# A nanobody against a Flavobacteriales antibiotic biosynthesis monooxygenase

The surface this nanobody covers on the Flavobacteriales antibiotic biosynthesis monooxygenase spans one side of a helix, neighbouring β-strands and the C-terminal stretch.

Target sequence: MLLRVVKMEFHPSNVKAFDSLFDRIHARIESMPGCHQVLLLHGQGVGAVRTTLSWWEDEIDLEAYRKSELFGEIWPKTKALFSAPPVAWSSAWPESEPFQVLNEG

Starting nanobody: EVQLLESGGGLVQPGGSLRLSCAASGFTLYDYEMSWVRQAPGKGPEWVSGISAGSTYKYYARSVKGRFTISRDNSKNTLYLQMNSLRAEDTAVYYCARVKFIVSGGRLQIPILYRGQGTLVTVSS

Folding the sequences together gives this model.
């Protein structure tokens, strides 16, 4: 399994537009072949940074998504909202579960 | 003073439904990443569902997606978990939590910053 991380920075006036776009499209990304789950992280309080996490069966599936009609629809709209270039990377995900909850302290 | 008070747990048969509530005080729920976390007897904590700070974006663990629904009532400063199609493996103490998401070394870790005492959900015939 593969984890894809995309950290995006928006002008403060554009972050709500991104949140609305993501609300409309995240289920379509999760329906892509080999996509297991998509999360959107906001962080604490009000902020203009958003991070997407997506889990893919294989690198081939992520590449197919990046070349898909869906990606071609959503990425240009997302890119227009940035205040800085995004940071993105992929990591091998060796576990069958995506989450590990840590106790307090 | 941050306080979280869970309620609505109980005994239910497989296939049944429950609605959990979490009354928050000392902070505004809307401003923070909020989650439901559960702990079955003899197991570590498991993240169940979350709702994003400053928005209505909701997300779920794969084991509960399509069966559970997280929601928030900002006027009552209360978080909810609607649990449908309950299964024996859903038996746990459920906690309302302020969490943080940390990605490190190809792992997603979810430290619990604050939680309540929990509410017990038992799914048994």
């Amino acid at each position: 399994m593969l984890l894809r991380v995309v950290k995006m920075e928006f002008h403060p006036s554009n972050v709500k537009a991104f949140d609305s776009l993501f609300d409309r499209i995240h289920a379509r990304i999760e329906s892509m072949p080999g996509c297991h789950q998509v999360l959107l992280l906001h962080g604490q309080g009000v902020g203009a940074v958003r991070t997407t996490l997506s889990w893919w069966e294989d690198e081939i599936d992520l590449e197919a998504y990046r070349k898909s009609e869906l990606f071609g629809e959503i990425w240009p709209k997302t890119k227009a909202l940035f205040s800085a270039p995004p940071v993105a990377w992929s990591s091998a995900w060796p576990e069958s579960e995506p989450f590990q909850v840590l106790n307090e302290g | 003073e941050v306080q979280l008070l869970e309620s609505g747990g109980g005994l239910v048969q497989p296939g049944g439904s429950l609605r959990l509530s979490c009354a928050a005080s000392g902070f505004t729920l809307y401003d923070y990443e909020m989650s439901w976390v559960r702990q079955a007897p003899g197991k570590g904590p498991e993240w169940v569902s979350g709702i994003s700070a400053g928005s209505t974006y909701k997300y779920y663990a794969r084991s509960v997606k399509g069966r559970f629904t997280i929601s928030r009532d900002n006027s009552k400063n209360t978080l909810y978990l609607q649990m449908n199609s309950l299964r024996a493996e859903d038996t746990a103490v459920y906690y309302c939590a302020r969490v943080k998401f940390i990605v490190s070394g190809g792992r997603l870790q979810i430290p619990i910053l604050y939680r309540g005492q929990g509410t017990l959900v038992t799914v048994s015939s």

All structures and outcomes here are computed, not measured. Numbering runs sequentially along each chain, without an antibody scheme. Mutations are always in the binder, and each trial builds on the current lead, the best design so far.

## CDR2 and CDR3 against the helix and strands

In trial 1, incorporating p.Thr56Asn/p.Val103Phe is predicted to boost affinity. The starting design has no reliable placement, whereas Phe103 now rests against target Leu3, Val5 and Leu53, and Asn56 grazes target Asp23. An aromatic ring plausibly suits that aliphatic patch, though neither mutation is isolated. Both carry forward.

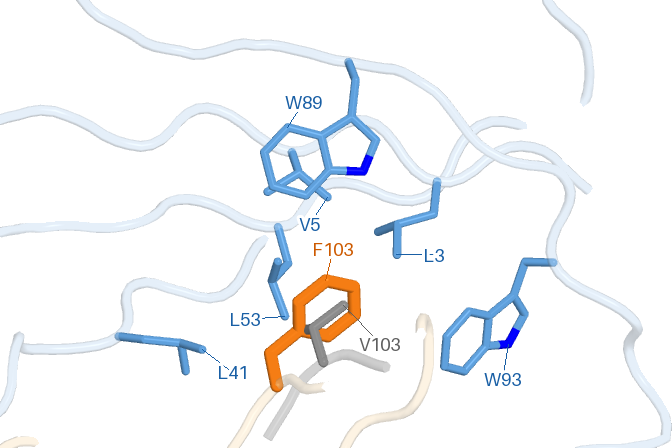
Close-up of p.Val103Phe near target Leu3, Val5 and Leu53, with the old side chain gray, the new orange and target residues blue. Here and below, any dashes link polar atoms that lie close in one sampled model; the text goes by what most predictions agree on, which may be fewer bonds.

Trial 2, p.Ala53Tyr/p.Tyr57Thr, is expected to make the binder far more potent. Tyr53 packs against and hydrogen-bonds to target His42, which alanine only brushed. Thr57 gives up target Leu39 and the Val38 backbone, but keeps Phe22 and His26 and hydrogen-bonds to Asp23 through backbone and side chain.

Binder Tyr59 also gains contacts with target His26 and the Leu40 backbone. CDR2 may therefore sit better, outweighing contacts lost at binder Leu108 and Gln109. This becomes the current lead.

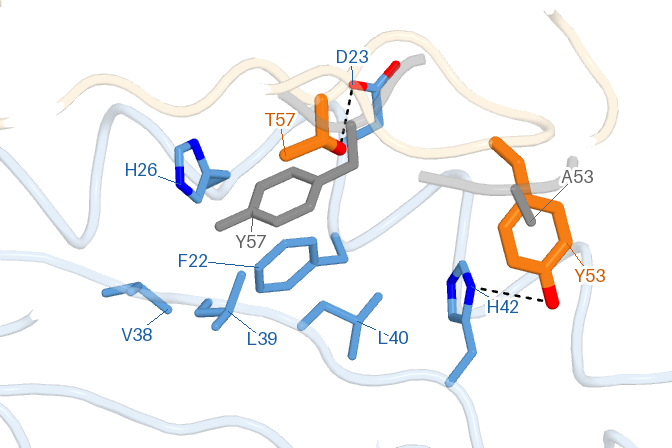
Mutations p.Ala53Tyr/p.Tyr57Thr beside target Phe22, Asp23, His26 and His42.

In trial 3, the p.Tyr53Ser/p.Leu108Trp variant loses much of its predicted strength, and no convincing complex forms. Serine may be too short for target His42, or tryptophan too bulky for leucine's place against target Leu39, Trp55 and Phe99.

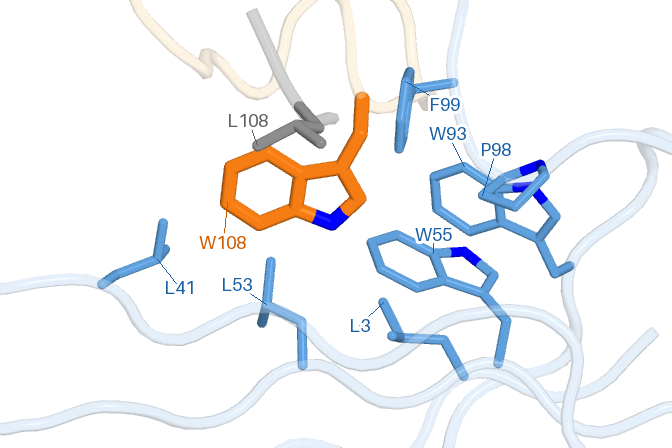
Mutation p.Leu108Trp among target Leu53, Trp55 and Phe99.

## Around the target's Val38–His42 strand

With p.Glu33His/p.Tyr59Trp, trial 4, modelled engagement falls sharply. In the current lead, Glu33 hydrogen-bonds to target His42, and Tyr59 to the target Leu40 backbone. Either bond could be disrupted, but the variant's position is too uncertain to tell.

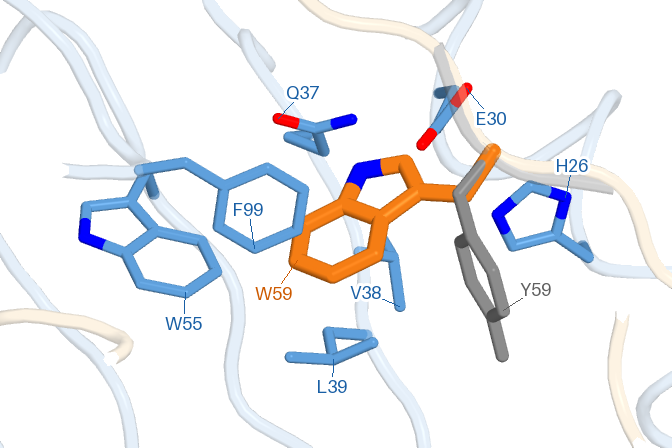
Mutation p.Tyr59Trp, overlaid on the earlier pose, near target His26, Val38 and Leu39.

In trial 5, p.Tyr59Ser alone is predicted to reduce affinity greatly. The binder no longer docks convincingly. Tyrosine lays its ring against target His26, Val38 and Leu39 while bonding to the Leu40 backbone; serine keeps a hydroxyl but probably lacks both the surface and the reach.

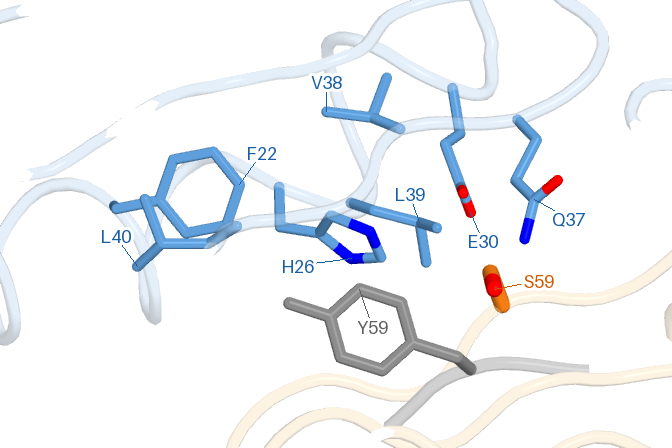
Mutation p.Tyr59Ser beside target His26, Val38, Leu39 and Leu40.

## The C-terminal stretch and the helix edge

Trial 6, p.Gln109Leu/p.Ile112Val, is expected to leave the binder far less potent. Beforehand, Gln109 leans on target Leu102 and Ile112 skims target Asn103; afterwards, no dependable arrangement emerges. These modest contacts do not explain so large a drop.

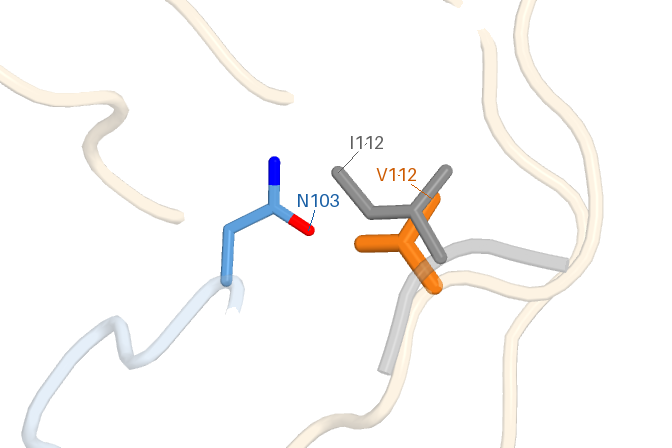
Mutation p.Ile112Val, overlaid on the earlier pose, beside target Asn103.

In trial 7, the p.Asn56Asp variant roughly keeps the current lead's predicted strength. Both side chains only graze target Asp23, perhaps why the added negative charge is tolerated. Asn56 stays.

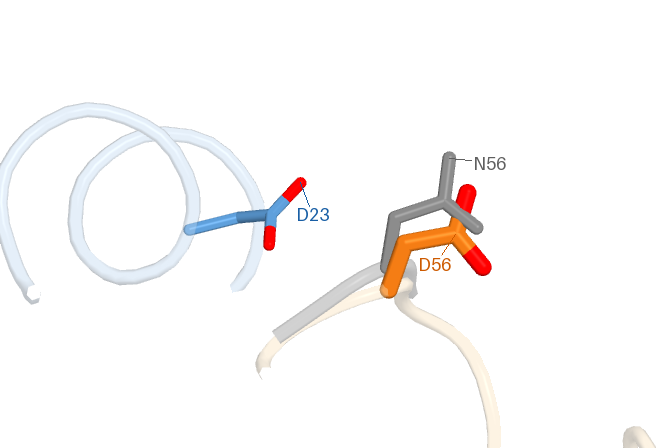
Mutation p.Asn56Asp beside target Asp23.

## The hydrophobic strands and target His42

With p.Phe101Leu/p.Phe103Tyr, trial 8, computed engagement is far poorer, and placement becomes uncertain. In the current lead, Phe101 covers target Leu39 and Leu41, while Phe103 covers target Leu3, Val5, Leu41 and Leu53. Losing a ring or burying a hydroxyl on this greasy surface could each be costly.

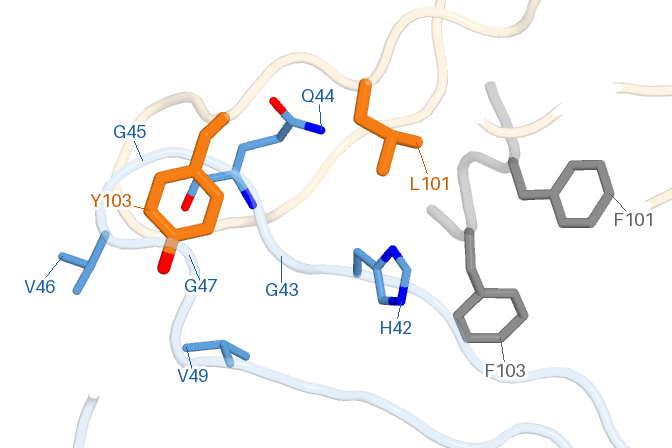
Mutations p.Phe101Leu/p.Phe103Tyr, overlaid on the earlier pose, with target His42, Gln44 and Val46.

In trial 9, incorporating p.Tyr53Val/p.Phe103Tyr is predicted to cut affinity severely, leaving no trustworthy complex. Tyr103 again falls under suspicion, but valine also cannot supply Tyr53's hydrogen bond to target His42, so the cause remains open.

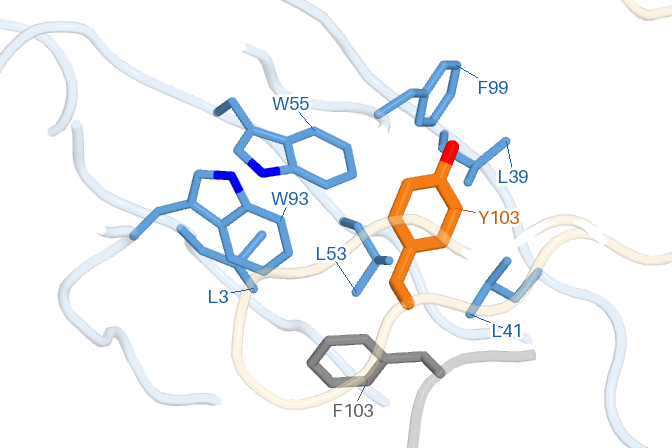
Mutation p.Phe103Tyr, overlaid on the earlier pose, near target Leu3, Leu41 and Leu53.

Trial 10, p.Tyr53Leu, is expected to make the binder more potent. Leucine packs against target His42 without the hydrogen bond, and binder Ser55 now meets target Asp23. The bond thus seems dispensable, and leucine may let CDR2 settle more snugly. This becomes the current lead.

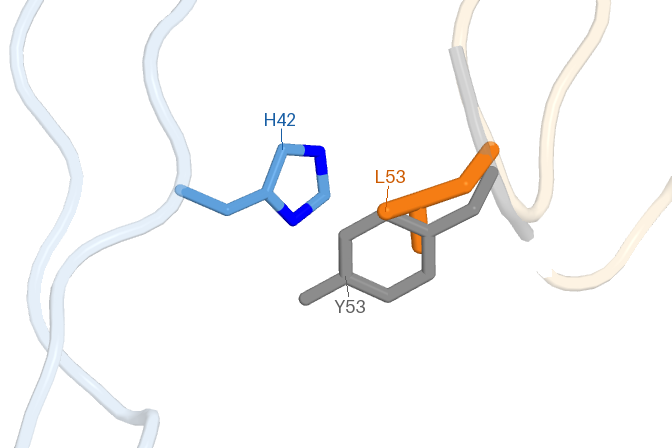
Mutation p.Tyr53Leu beside target His42.

## CDR2 and the CDR3 backbone pairing

In trial 11, the p.Tyr59Arg/p.Pro111Asn variant makes a far weaker modelled interaction. Arg59 keeps target Leu39 but loses His26, Val38 and the Leu40 backbone bond. Pro111 rested on target Leu102, whereas Asn111 merely brushes target Asn103. Target Glu104 gains packing from binder Ile112 and a salt bridge with binder Arg115, apparently too little to compensate.

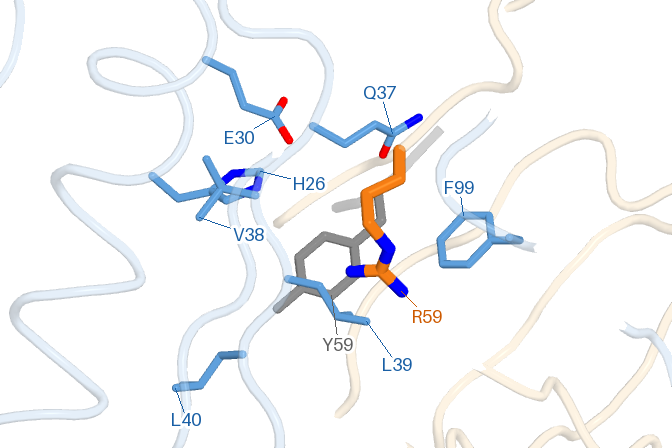
Mutation p.Tyr59Arg near target His26, Val38, Leu39 and Leu40.

With p.Ile110Trp, trial 12, predicted engagement drops steeply, and docking becomes unreliable. Ile110 lies against target Phe99 and pairs its backbone with target Gln100 and Leu102. A β-branched residue suits such strand-like geometry, which a bulky indole may disrupt.

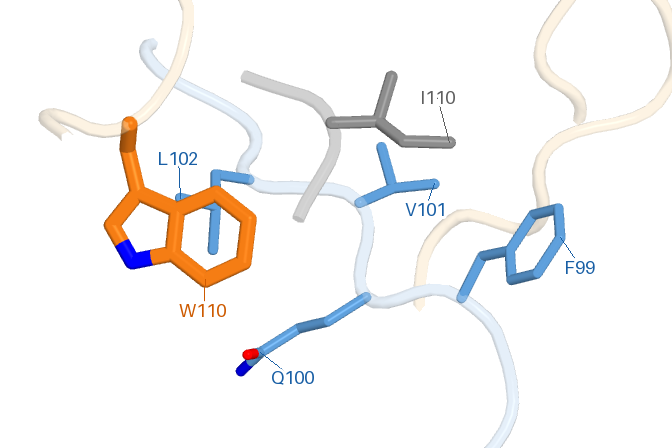
Mutation p.Ile110Trp, overlaid on the earlier pose, along target Phe99 to Leu102.

## The hydrophobic patch and its margins

In trial 13, incorporating p.Phe103Asn/p.Gly106Ala is predicted to lower affinity greatly, with no clear binding mode. Small, polar asparagine seems a poor substitute against target Leu3, Val5 and Leu53. Gly106 only skims target Trp93, but its flexibility may matter to the loop.

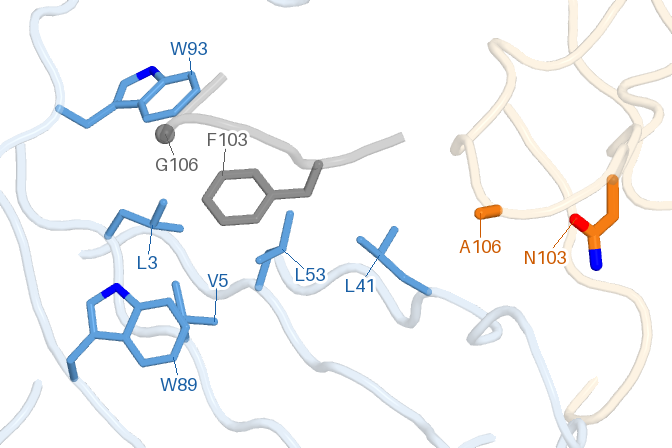
Mutations p.Phe103Asn/p.Gly106Ala, overlaid on the earlier pose, near target Leu3, Val5 and Trp93.

Trial 14, p.Asn56Tyr/p.Gly106Phe, is expected to render the binder far less potent. Position 56 trades its backbone bond to target Asp23 for packing on Asp19, and binder Ser55 leaves Asp23 too. Position 106 moves from grazing target Trp93 to lying against Trp89 and Ser91. Further contacts appear at target His36, Glu95 and Val101, suggesting a shifted but poorer fit.

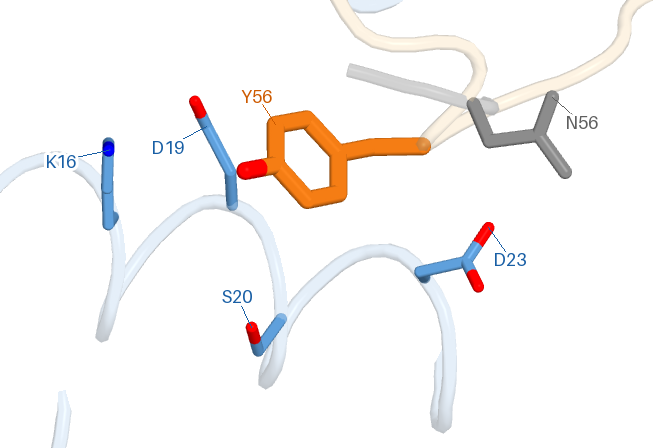
Mutation p.Asn56Tyr near target Asp19 and Asp23, with the old binder overlaid on the new pose.

In trial 15, the p.Phe103Lys/p.Ile112Leu variant loses much of its computed strength and cannot be placed reliably. Lysine would bring charge into phenylalanine's nonpolar site. Leucine might also disturb Ile112's packing against target Val101 and Asn103 and its backbone pairing with Leu102.

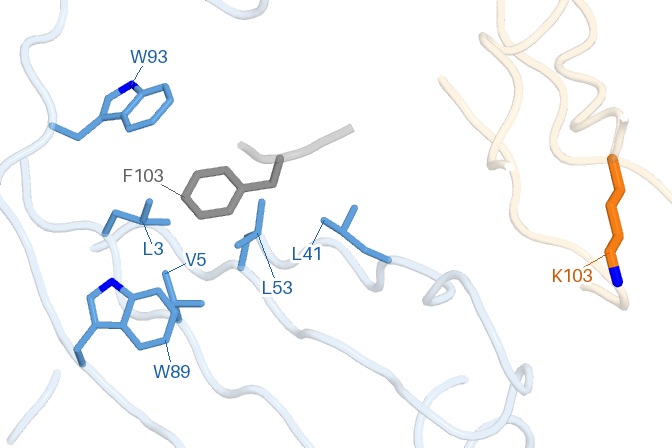
Mutation p.Phe103Lys, overlaid on the earlier pose, near target Leu3, Val5 and Leu53.

With p.Glu33Ser/p.Phe101Tyr, trial 16, modelled engagement is greatly reduced. Ser33 loses glutamate's slight touch on target His42, while Tyr101 still covers target Leu39 and Leu41. A hydroxyl among leucines may be unwelcome, but the contacts leave the size of the loss unexplained.

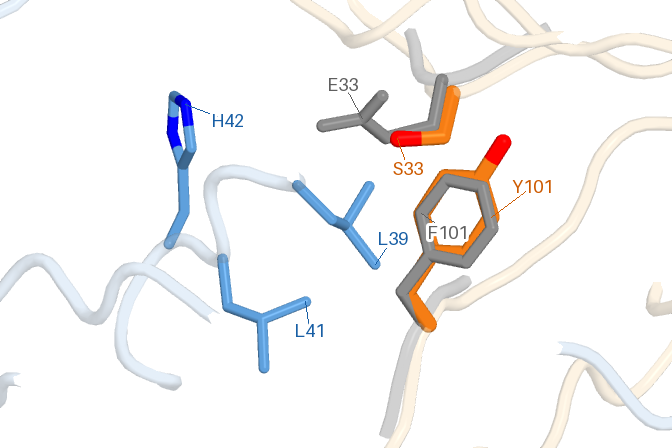
Mutations p.Glu33Ser/p.Phe101Tyr beside target Leu39, Leu41 and His42.

## The whole interface

The best design overall comes from trial 10 and carries p.Ala53Leu/p.Thr56Asn/p.Tyr57Thr/p.Val103Phe. It ranks far above the start, and its interface is predicted with moderate confidence.

Final sequence: EVQLLESGGGLVQPGGSLRLSCAASGFTLYDYEMSWVRQAPGKGPEWVSGISLGSNTKYYARSVKGRFTISRDNSKNTLYLQMNSLRAEDTAVYYCARVKFIFSGGRLQIPILYRGQGTLVTVSS

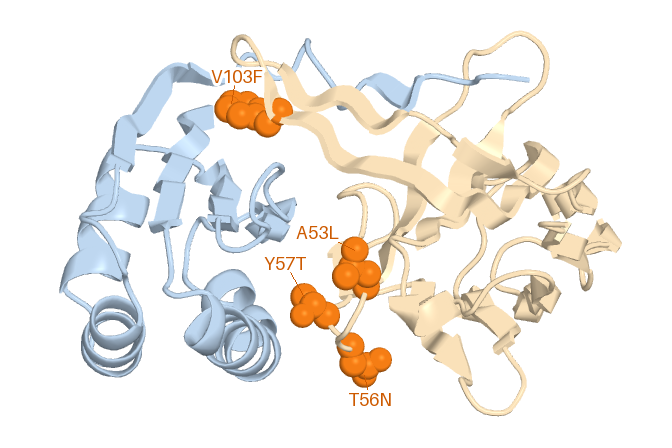
The final complex, target pale blue and binder pale orange, with side chains that differ from the start as orange spheres.

In CDR2, the predictions favor Tyr59, which combines ring packing with a bond to the target backbone. They prefer leucine to tyrosine at 53, against target His42, and accept asparagine or aspartate at 56. Small, polar Thr57 suits the target helix, though it is never tested alone. The framework adds support, including a salt bridge from binder Lys65 to target Glu30.

In CDR3, they favor phenylalanines at 101 and 103 over the target's aliphatic strands, with Leu108, Ile110 and Ile112 packing hydrophobically and pairing their backbones with its C-terminal stretch. The clearest things to avoid are serine at binder position 59 and tryptophan at 110. Paired mutations also argue, less directly, against polar groups at 101 or 103, tryptophan or arginine at 59, and large aromatics at 56, 106 or 108.